Student: The target is the preprotein translocase subunit SecB from Bacteroidales.

Target sequence: MAENNDNIQIRLTSVNEVSFMMSPGKVGDNVKPDAIQIGFSTQIQPDVDNDIFNMIFGTRYELDGDVVLESIYKFEFEVKDLRQFIVNNNQNITVKHIMPHLLNVAVGTMRGILVVKTAGTNFSKYPLPMIDVNQLNSNLSTQK

Starting minibinder sequence: GEDERSFFLVEHVILPDGKEIEYRRDVRVDPNDPKDIERFNKLFFLFAQGPEAVEKYLEEEEE

Computed backbone of the complex, before any changes:
Amino acid sequence: MAENNDNIQIRLTSVNEVSFMMSPGKVGDNVKPDAIQIGFSTQIQPDVDNDIFNMIFGTRYELDGDVVLESIYKFEFEVKDLRQFIVNNNQNITVKHIMPHLLNVAVGTMRGILVVKTAGTNFSKYPLPMIDVNQLNSNLSTQK
Amino acid sequence: GEDERSFFLVEHVILPDGKEIEYRRDVRVDPNDPKDIERFNKLFFLFAQGPEAVEKYLEEEEE
């Protein structure tokens, strides 16, 4: 039977620090923004039996080949009927529809975490850029 | 342009012996070029799904 509701139901249930490192002394007062490379990492761990989607999300700042900041947090999401969005093919996991929503939360939350963690250091001059994952839709995977 | 930023995306792979290695993909983005922004957003989304999706996209882009 069909439900007359198209909503994807996602709830962020916890955010826990995995690791954090910052070397404020390596970022001088006149470091230009384009000298700092900003990196992102993700690792997903869906648990369809419990409707839990874990994402280990990290960001890393590098200057002159040195890692000068790294922040890694584990995001726990509750996703109603998670199984419908997960295609597990033995060795591969494909996530349908929900990833832009999860990434938007993770990036936004990480940006806020970094505001607090870098306060009073030169790192506060280099916030995470706006990444608009909401502009991605289901049709982007089919366009060439 | 003159406002280009350099980003990178990291994939962690755990080998059969338990050793973890990093695969890194550097991406330069002109924040004033909508096509660069769109390309970065696509790569960021694909990177979250795993290395095969990223490699397939990059192979198609090179053609």

All structures and binding outcomes here are computed predictions, and none is an experimental measurement.

After p.Val10Thr, in the binder's first strand, is it predicted to bind more or less avidly?

Tutor: Val10 has no contacts to cite, since the starting design cannot be placed reliably on the target. The variant is predicted to bind more avidly and becomes the working design. Thr10 makes a backbone hydrogen bond with target Phe40 and rests against target Ser41. Both side chains suit a strand, but threonine's small hydroxyl may fit these polar surroundings better.

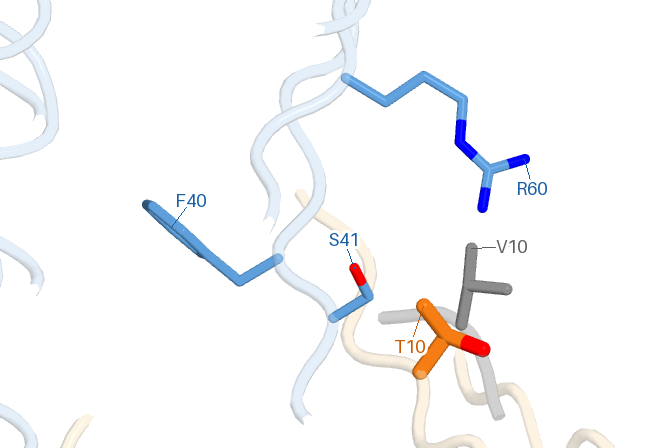
The p.Val10Thr site, with the old side chain gray, the new one orange, and target Phe40, Ser41 and Arg60 blue. Here and below, any dashes link polar atoms that lie close in one sampled model; a bond that most other predictions lack is treated as absent in the text.

Student: Is predicted binding lower or higher after p.Pro31Leu + p.Ala53Lys?

Tutor: Neither binder Pro31, in a loop, nor Ala53, in the second helix, touches the target consistently. Predicted binding is higher, and both mutations are kept. Leu31 meets target Pro129, while Lys53 hydrogen-bonds to target Thr94 and the Ile93 backbone. Binder Ser6 also gains backbone pairing with target Ile38. Either new side chain could be responsible.

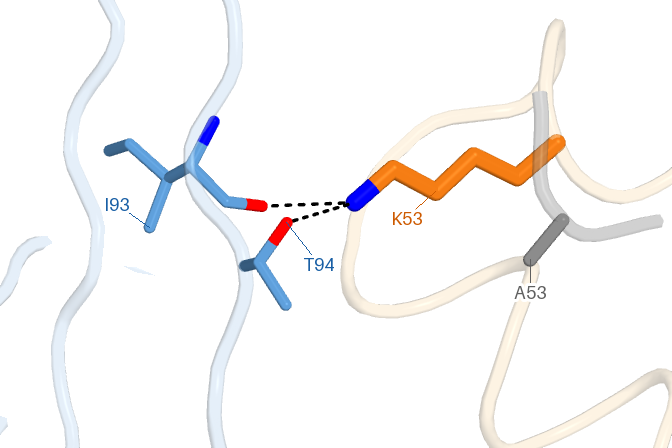
The p.Ala53Lys site with target Ile93 and Thr94.

Student: Tell me whether or not p.Arg5Ser compromises modelled binding.

Tutor: Arg5, in the binder's first strand, lies against target Pro33. Modelled binding is severely compromised. Ser5 has no lasting target contact, and binder Phe7 and Asn41 lose their hold on target Ile131. Arginine's reach and positive charge may both matter beside the target's acidic Asp34.

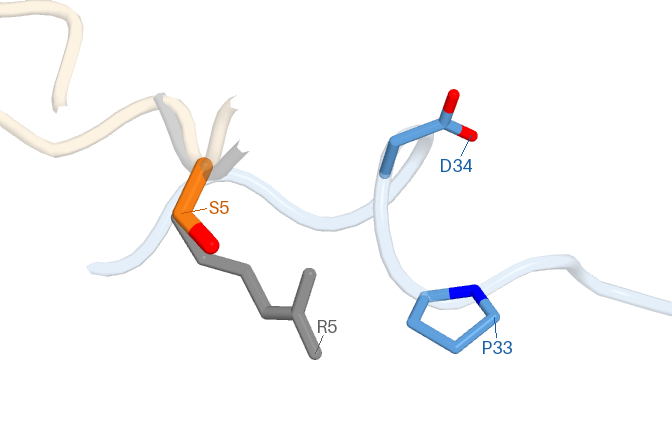
The p.Arg5Ser site with target Pro33 and Asp34.

Student: A claim to test: p.Ser6Met + p.Phe47Gln gives a better predicted binder than the working design. Agree or disagree?

Tutor: Binder Ser6 touches target Gln37 and pairs with the Ile38 backbone; binder Phe47, in the first helix, touches target Ser41. Disagree; it is predicted to bind worse. Met6 still touches Gln37 but loses the pairing, and Gln47 hydrogen-bonds to target Thr42. A loosened strand may be the cost, though neither mutation is isolated.

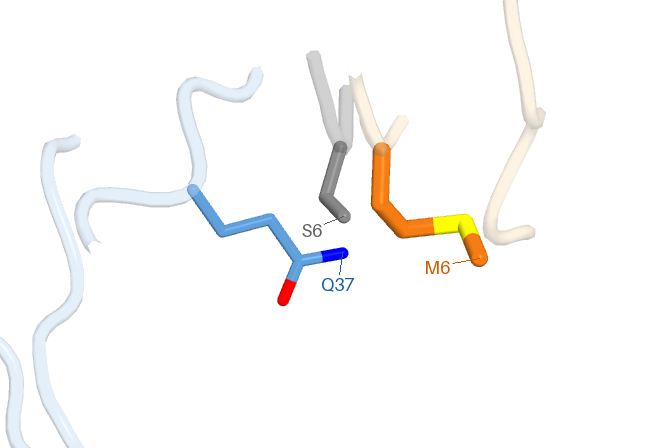
The p.Ser6Met site with target Gln37.

Student: Which direction does computed affinity move with p.Arg24Gly?

Tutor: Arg24, in the binder's second strand, hydrogen-bonds to target Gln37 and forms a salt bridge with target Glu62, near the like-charged Arg60. Computed affinity moves sharply downward, leaving no reliable placement. Glycine removes those side-chain interactions and probably destabilizes the strand too.

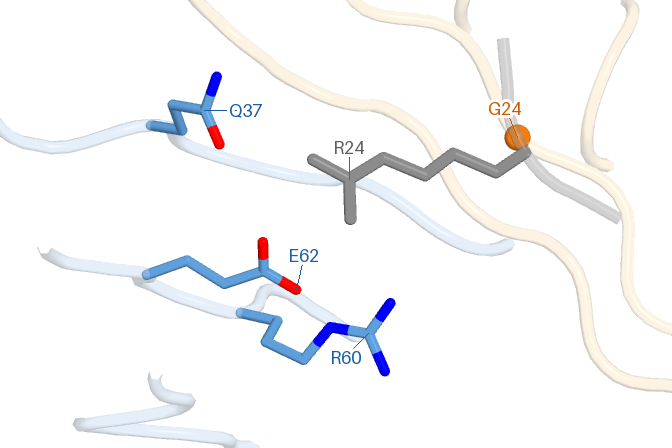
The p.Arg24Gly variant laid onto the working design's pose, with target Gln37, Arg60 and Glu62.

Student: Explain briefly how p.Phe8Arg changes predicted binding.

Tutor: Phe8, in the binder's first strand, lies against target Gln37, Ile38, Gly39, Arg60 and Glu62, and its backbone pairs with target Ile38 and Phe40. The mutation greatly erodes predicted binding, and no convincing complex forms. The flat ring probably covers the space over Gly39, where arginine would fit poorly and bring positive charge toward Arg60.

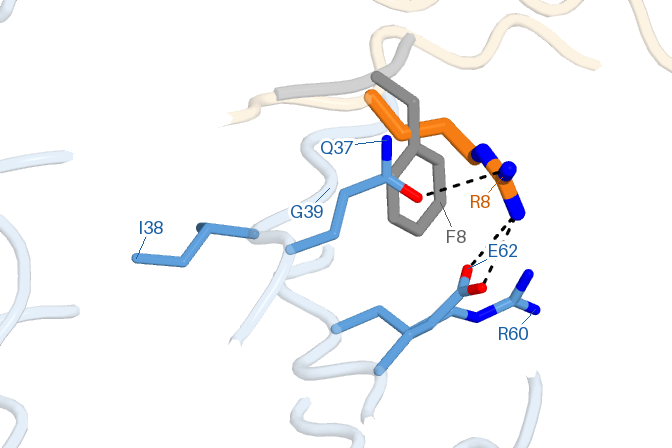
The p.Phe8Arg site with target Gln37, Ile38, Gly39, Arg60 and Glu62.

Student: After p.Asn41Lys + p.Ala48Tyr, is the binder expected to bind more or less avidly?

Tutor: In its first helix, Asn41 hydrogen-bonds to the backbone of target Ile131, and Ala48 touches target Met99. Far less avidly, by prediction. The binder's position becomes uncertain, so new contacts are unknown. Tyrosine may be too bulky for alanine's space, but the lysine could also be responsible.

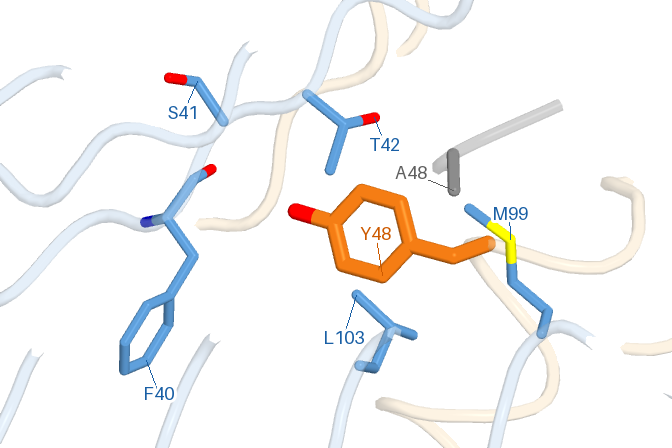
The p.Ala48Tyr site with target Phe40, Thr42, Met99 and Leu103.

Student: Is modelled binding lower or higher after p.Phe47Tyr?

Tutor: Binder Phe47 rests on target Ser41. Modelled binding is essentially the same, and the working design keeps phenylalanine. Tyr47 has no persistent target contact, while binder Leu9 gains one with target Phe40. The ring's contact with Ser41 seems to be dispensable.

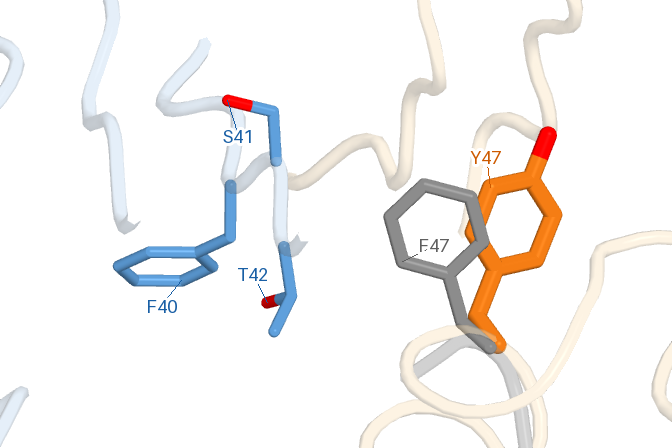
The p.Phe47Tyr site with target Phe40, Ser41 and Thr42.

Student: Tell me whether or not p.Arg5Asp + p.Phe47Val compromises predicted binding.

Tutor: Binder Arg5 and Phe47 touch target Pro33 and Ser41, respectively. Yes, predicted binding is compromised. Asp5 holds no steady contact, Val47 only grazes target Thr42, and binder Ser6 loses its pairing with target Ile38. An acid near target Asp34 may be unfavorable, though the two effects cannot be separated.

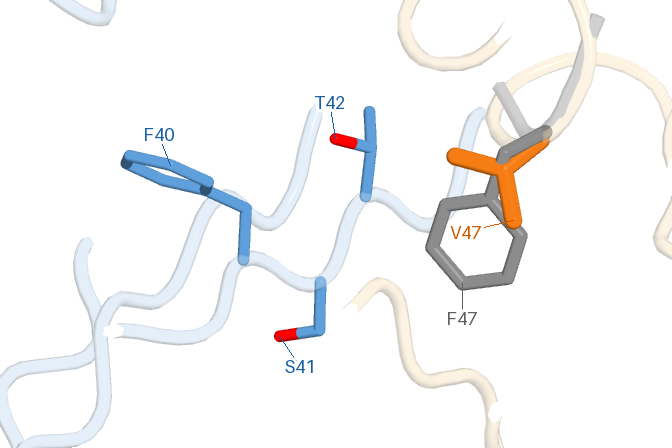
The p.Phe47Val site with target Phe40, Ser41 and Thr42.

Student: A claim to test: p.Thr10Glu + p.Phe45Val beats the working design in predicted binding. Agree or disagree?

Tutor: Binder Thr10 pairs with target Phe40 and now hydrogen-bonds to target Arg60; Phe45, in the binder's first helix, touches target Met99 and Pro100. Disagree; it is predicted to bind worse. Glu10 keeps the pairing and forms a salt bridge with Arg60, but sits near target Glu62, while binder Glu22 loses its own bridge to Arg60. Val45 touches target Pro100 and Leu136. Crowded negative charges may be the trouble, but this pair alone cannot establish that.

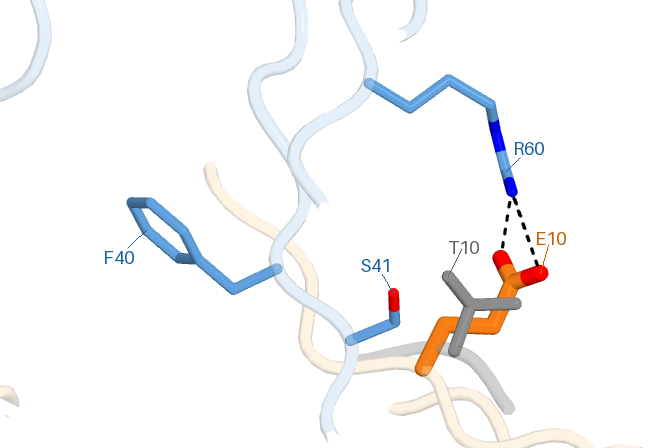
The p.Thr10Glu site with target Phe40, Ser41 and Arg60.

Student: Which direction does predicted affinity move with p.Arg5His?

Tutor: Binder Arg5 leans on target Pro33. Predicted affinity moves steeply downward. His5 still touches Pro33, and binder Asn41 loses its bond to target Ile131, which hardly explains so large a drop. Touching Pro33 is apparently insufficient; histidine, shorter and mostly neutral, may miss arginine's electrostatic contribution.

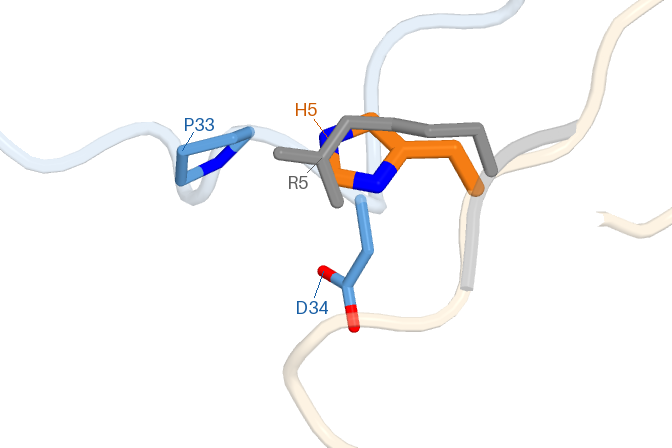
The p.Arg5His site with target Pro33 and Asp34.

Student: Explain briefly how p.Phe8Asp + p.Gln49Phe changes modelled binding.

Tutor: Binder Phe8 covers the target strand around Gly39, and Gln49, in the binder's first helix, touches target Val95 and hydrogen-bonds to its backbone. The pair erodes modelled binding severely, leaving no trustworthy pose. Losing the ring could suffice, given p.Phe8Arg, but Phe49 also lacks glutamine's hydrogen-bonding amide.

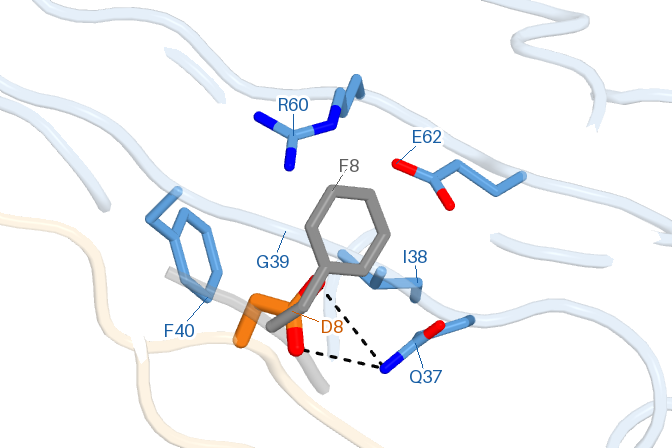
The p.Phe8Asp site with target Gln37 through Phe40, Arg60 and Glu62.

Student: After p.Ile37Met, is the binder predicted to bind more or less avidly?

Tutor: Ile37, in its first helix, touches target Ile131. Apparently neither; predicted binding looks unchanged, so isoleucine stays. Met37 meets target Pro129, while binder Asn41 and Phe44 settle against Ile131 and binder Phe7 and Leu31 lose contacts. This hydrophobic patch seems able to repack with little net effect.

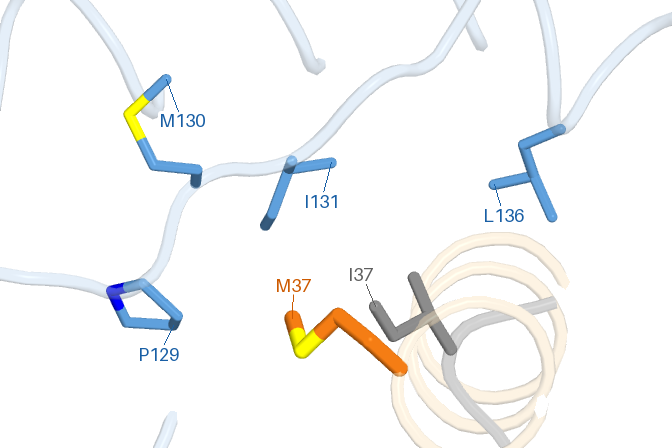
The p.Ile37Met site with target Pro129, Met130, Ile131 and Leu136.

Student: Is computed binding lower or higher after p.Arg5Ala + p.Asn41His?

Tutor: Binder Arg5 touches target Pro33, and binder Asn41 bonds to the backbone of target Ile131. Computed binding is much lower. Ala5 makes no stable contact, while His41 lies against target Ile131, Asp132 and Leu136. The single mutations at position 5 suggest that losing arginine is enough, leaving histidine's effect unclear.

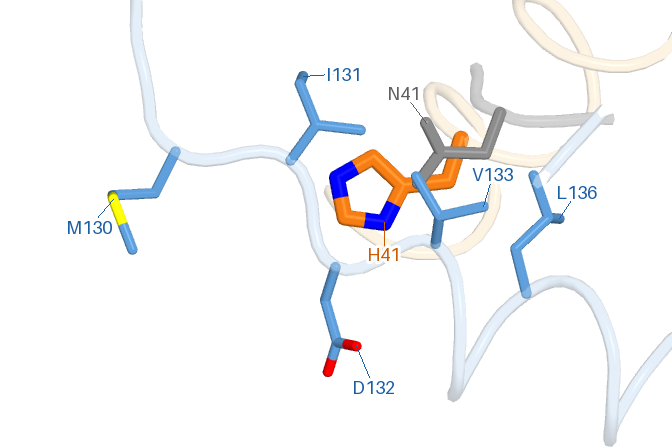
The p.Asn41His site with target Ile131, Asp132 and Leu136.

Student: Tell me whether or not p.Phe45Val alone compromises predicted binding.

Tutor: Binder Phe45 sits against target Met99 and Pro100. The mutation strengthens predicted binding and joins the working design. Val45 keeps both contacts and adds target Leu103, although binder Asn41 loses its bond to target Ile131. A smaller hydrophobic side chain may let the helix seat more closely. This also points to Glu10 as the liability in the earlier pair.

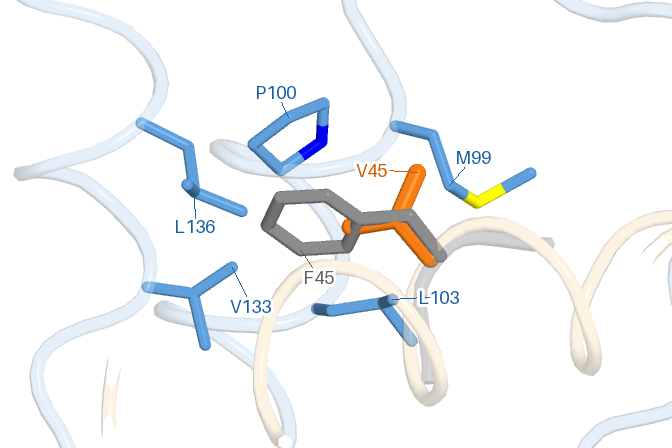
The p.Phe45Val site with target Met99, Pro100 and Leu103.

Student: A claim to test: p.Leu9Ala gives a better predicted binder than this working design. Agree or disagree?

Tutor: Leu9, in the binder's first strand, now rests against target Phe40. Disagree; it is predicted to bind worse. Ala9 only brushes that residue, though binder Phe47 gains contact with target Ser41. Alanine is probably too short to bury the aromatic surface.

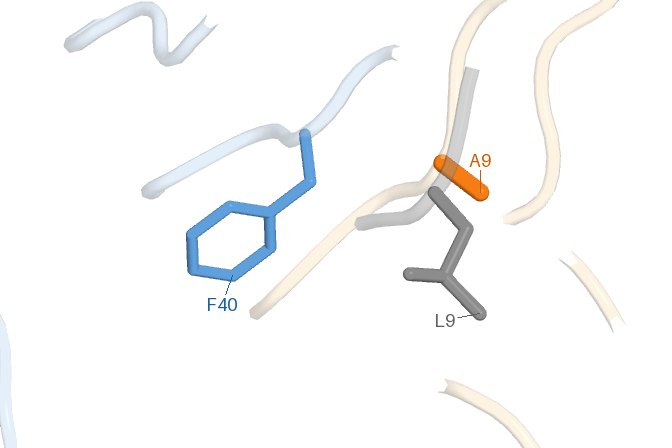
The p.Leu9Ala site with target Phe40.

Student: Which direction does modelled affinity move with p.Ser6Asn + p.Asn41Leu?

Tutor: Binder Ser6 touches target Gln37 and pairs with Ile38; binder Asn41 now bonds to the backbone of target Asp132 and touches Val133 and Leu136. Modelled affinity moves upward, and both mutations are kept. Asn6 retains serine's contacts and adds a hydrogen bond to the backbone of target Asp34. Leu41 nestles against target Ile131, Gln135 and Leu136. The added bond, the hydrophobic packing or both may account for the gain.

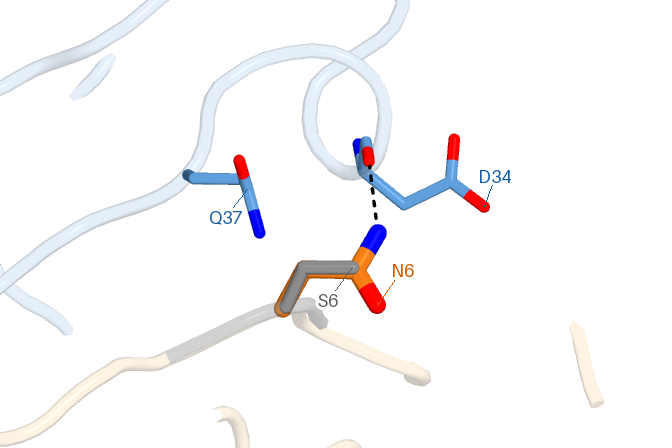
The p.Ser6Asn site with target Asp34 and Gln37.

Student: Which design is best overall?

Tutor: The one carrying p.Ser6Asn + p.Val10Thr + p.Pro31Leu + p.Asn41Leu + p.Phe45Val + p.Ala53Lys. It is predicted to bind far better than the start, with a confidently modelled interface.

Final sequence: GEDERNFFLTEHVILPDGKEIEYRRDVRVDLNDPKDIERFLKLFVLFAQGPEKVEKYLEEEEE

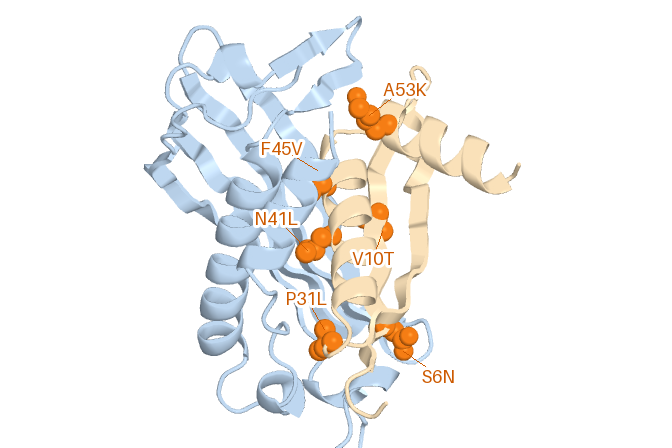
The whole final complex, with the target pale blue, the binder pale orange and the side chains that differ from the start as orange spheres.

Student: What does this target want from a binder?

Tutor: The predictions favor a binder strand whose positions 6, 8 and 10 pair with the backbone of target Ile38 and Phe40. Along it, they favor arginine at 5, a small polar residue at 6, phenylalanine at 8, leucine's bulk at 9 and threonine at 10. Alongside, binder Glu22, Arg24 and Arg28 complement the charges of target Arg60, Glu62 and Asp34, respectively.

The favored first helix offers a hydrophobic face: binder Leu41 against target Ile131 and Leu136, binder Phe44 against target Phe40, Phe57, Leu103 and Val107, and compact binder Val45 and Ala48 against target Met99. At the edges, binder Leu31 meets target Pro129, and binder Gln49 and Lys53 hydrogen-bond along target Asn92 to Val95. The gains at binder positions 6, 31, 41 and 53 come in pairs, so their individual worth is uncertain, while 37 and 47 tolerate conservative changes.

The predictions argue against replacing binder Arg5, Phe8 or Arg24 or trimming Leu9 and, more tentatively, against an acid at position 10 or a bulky ring at 48.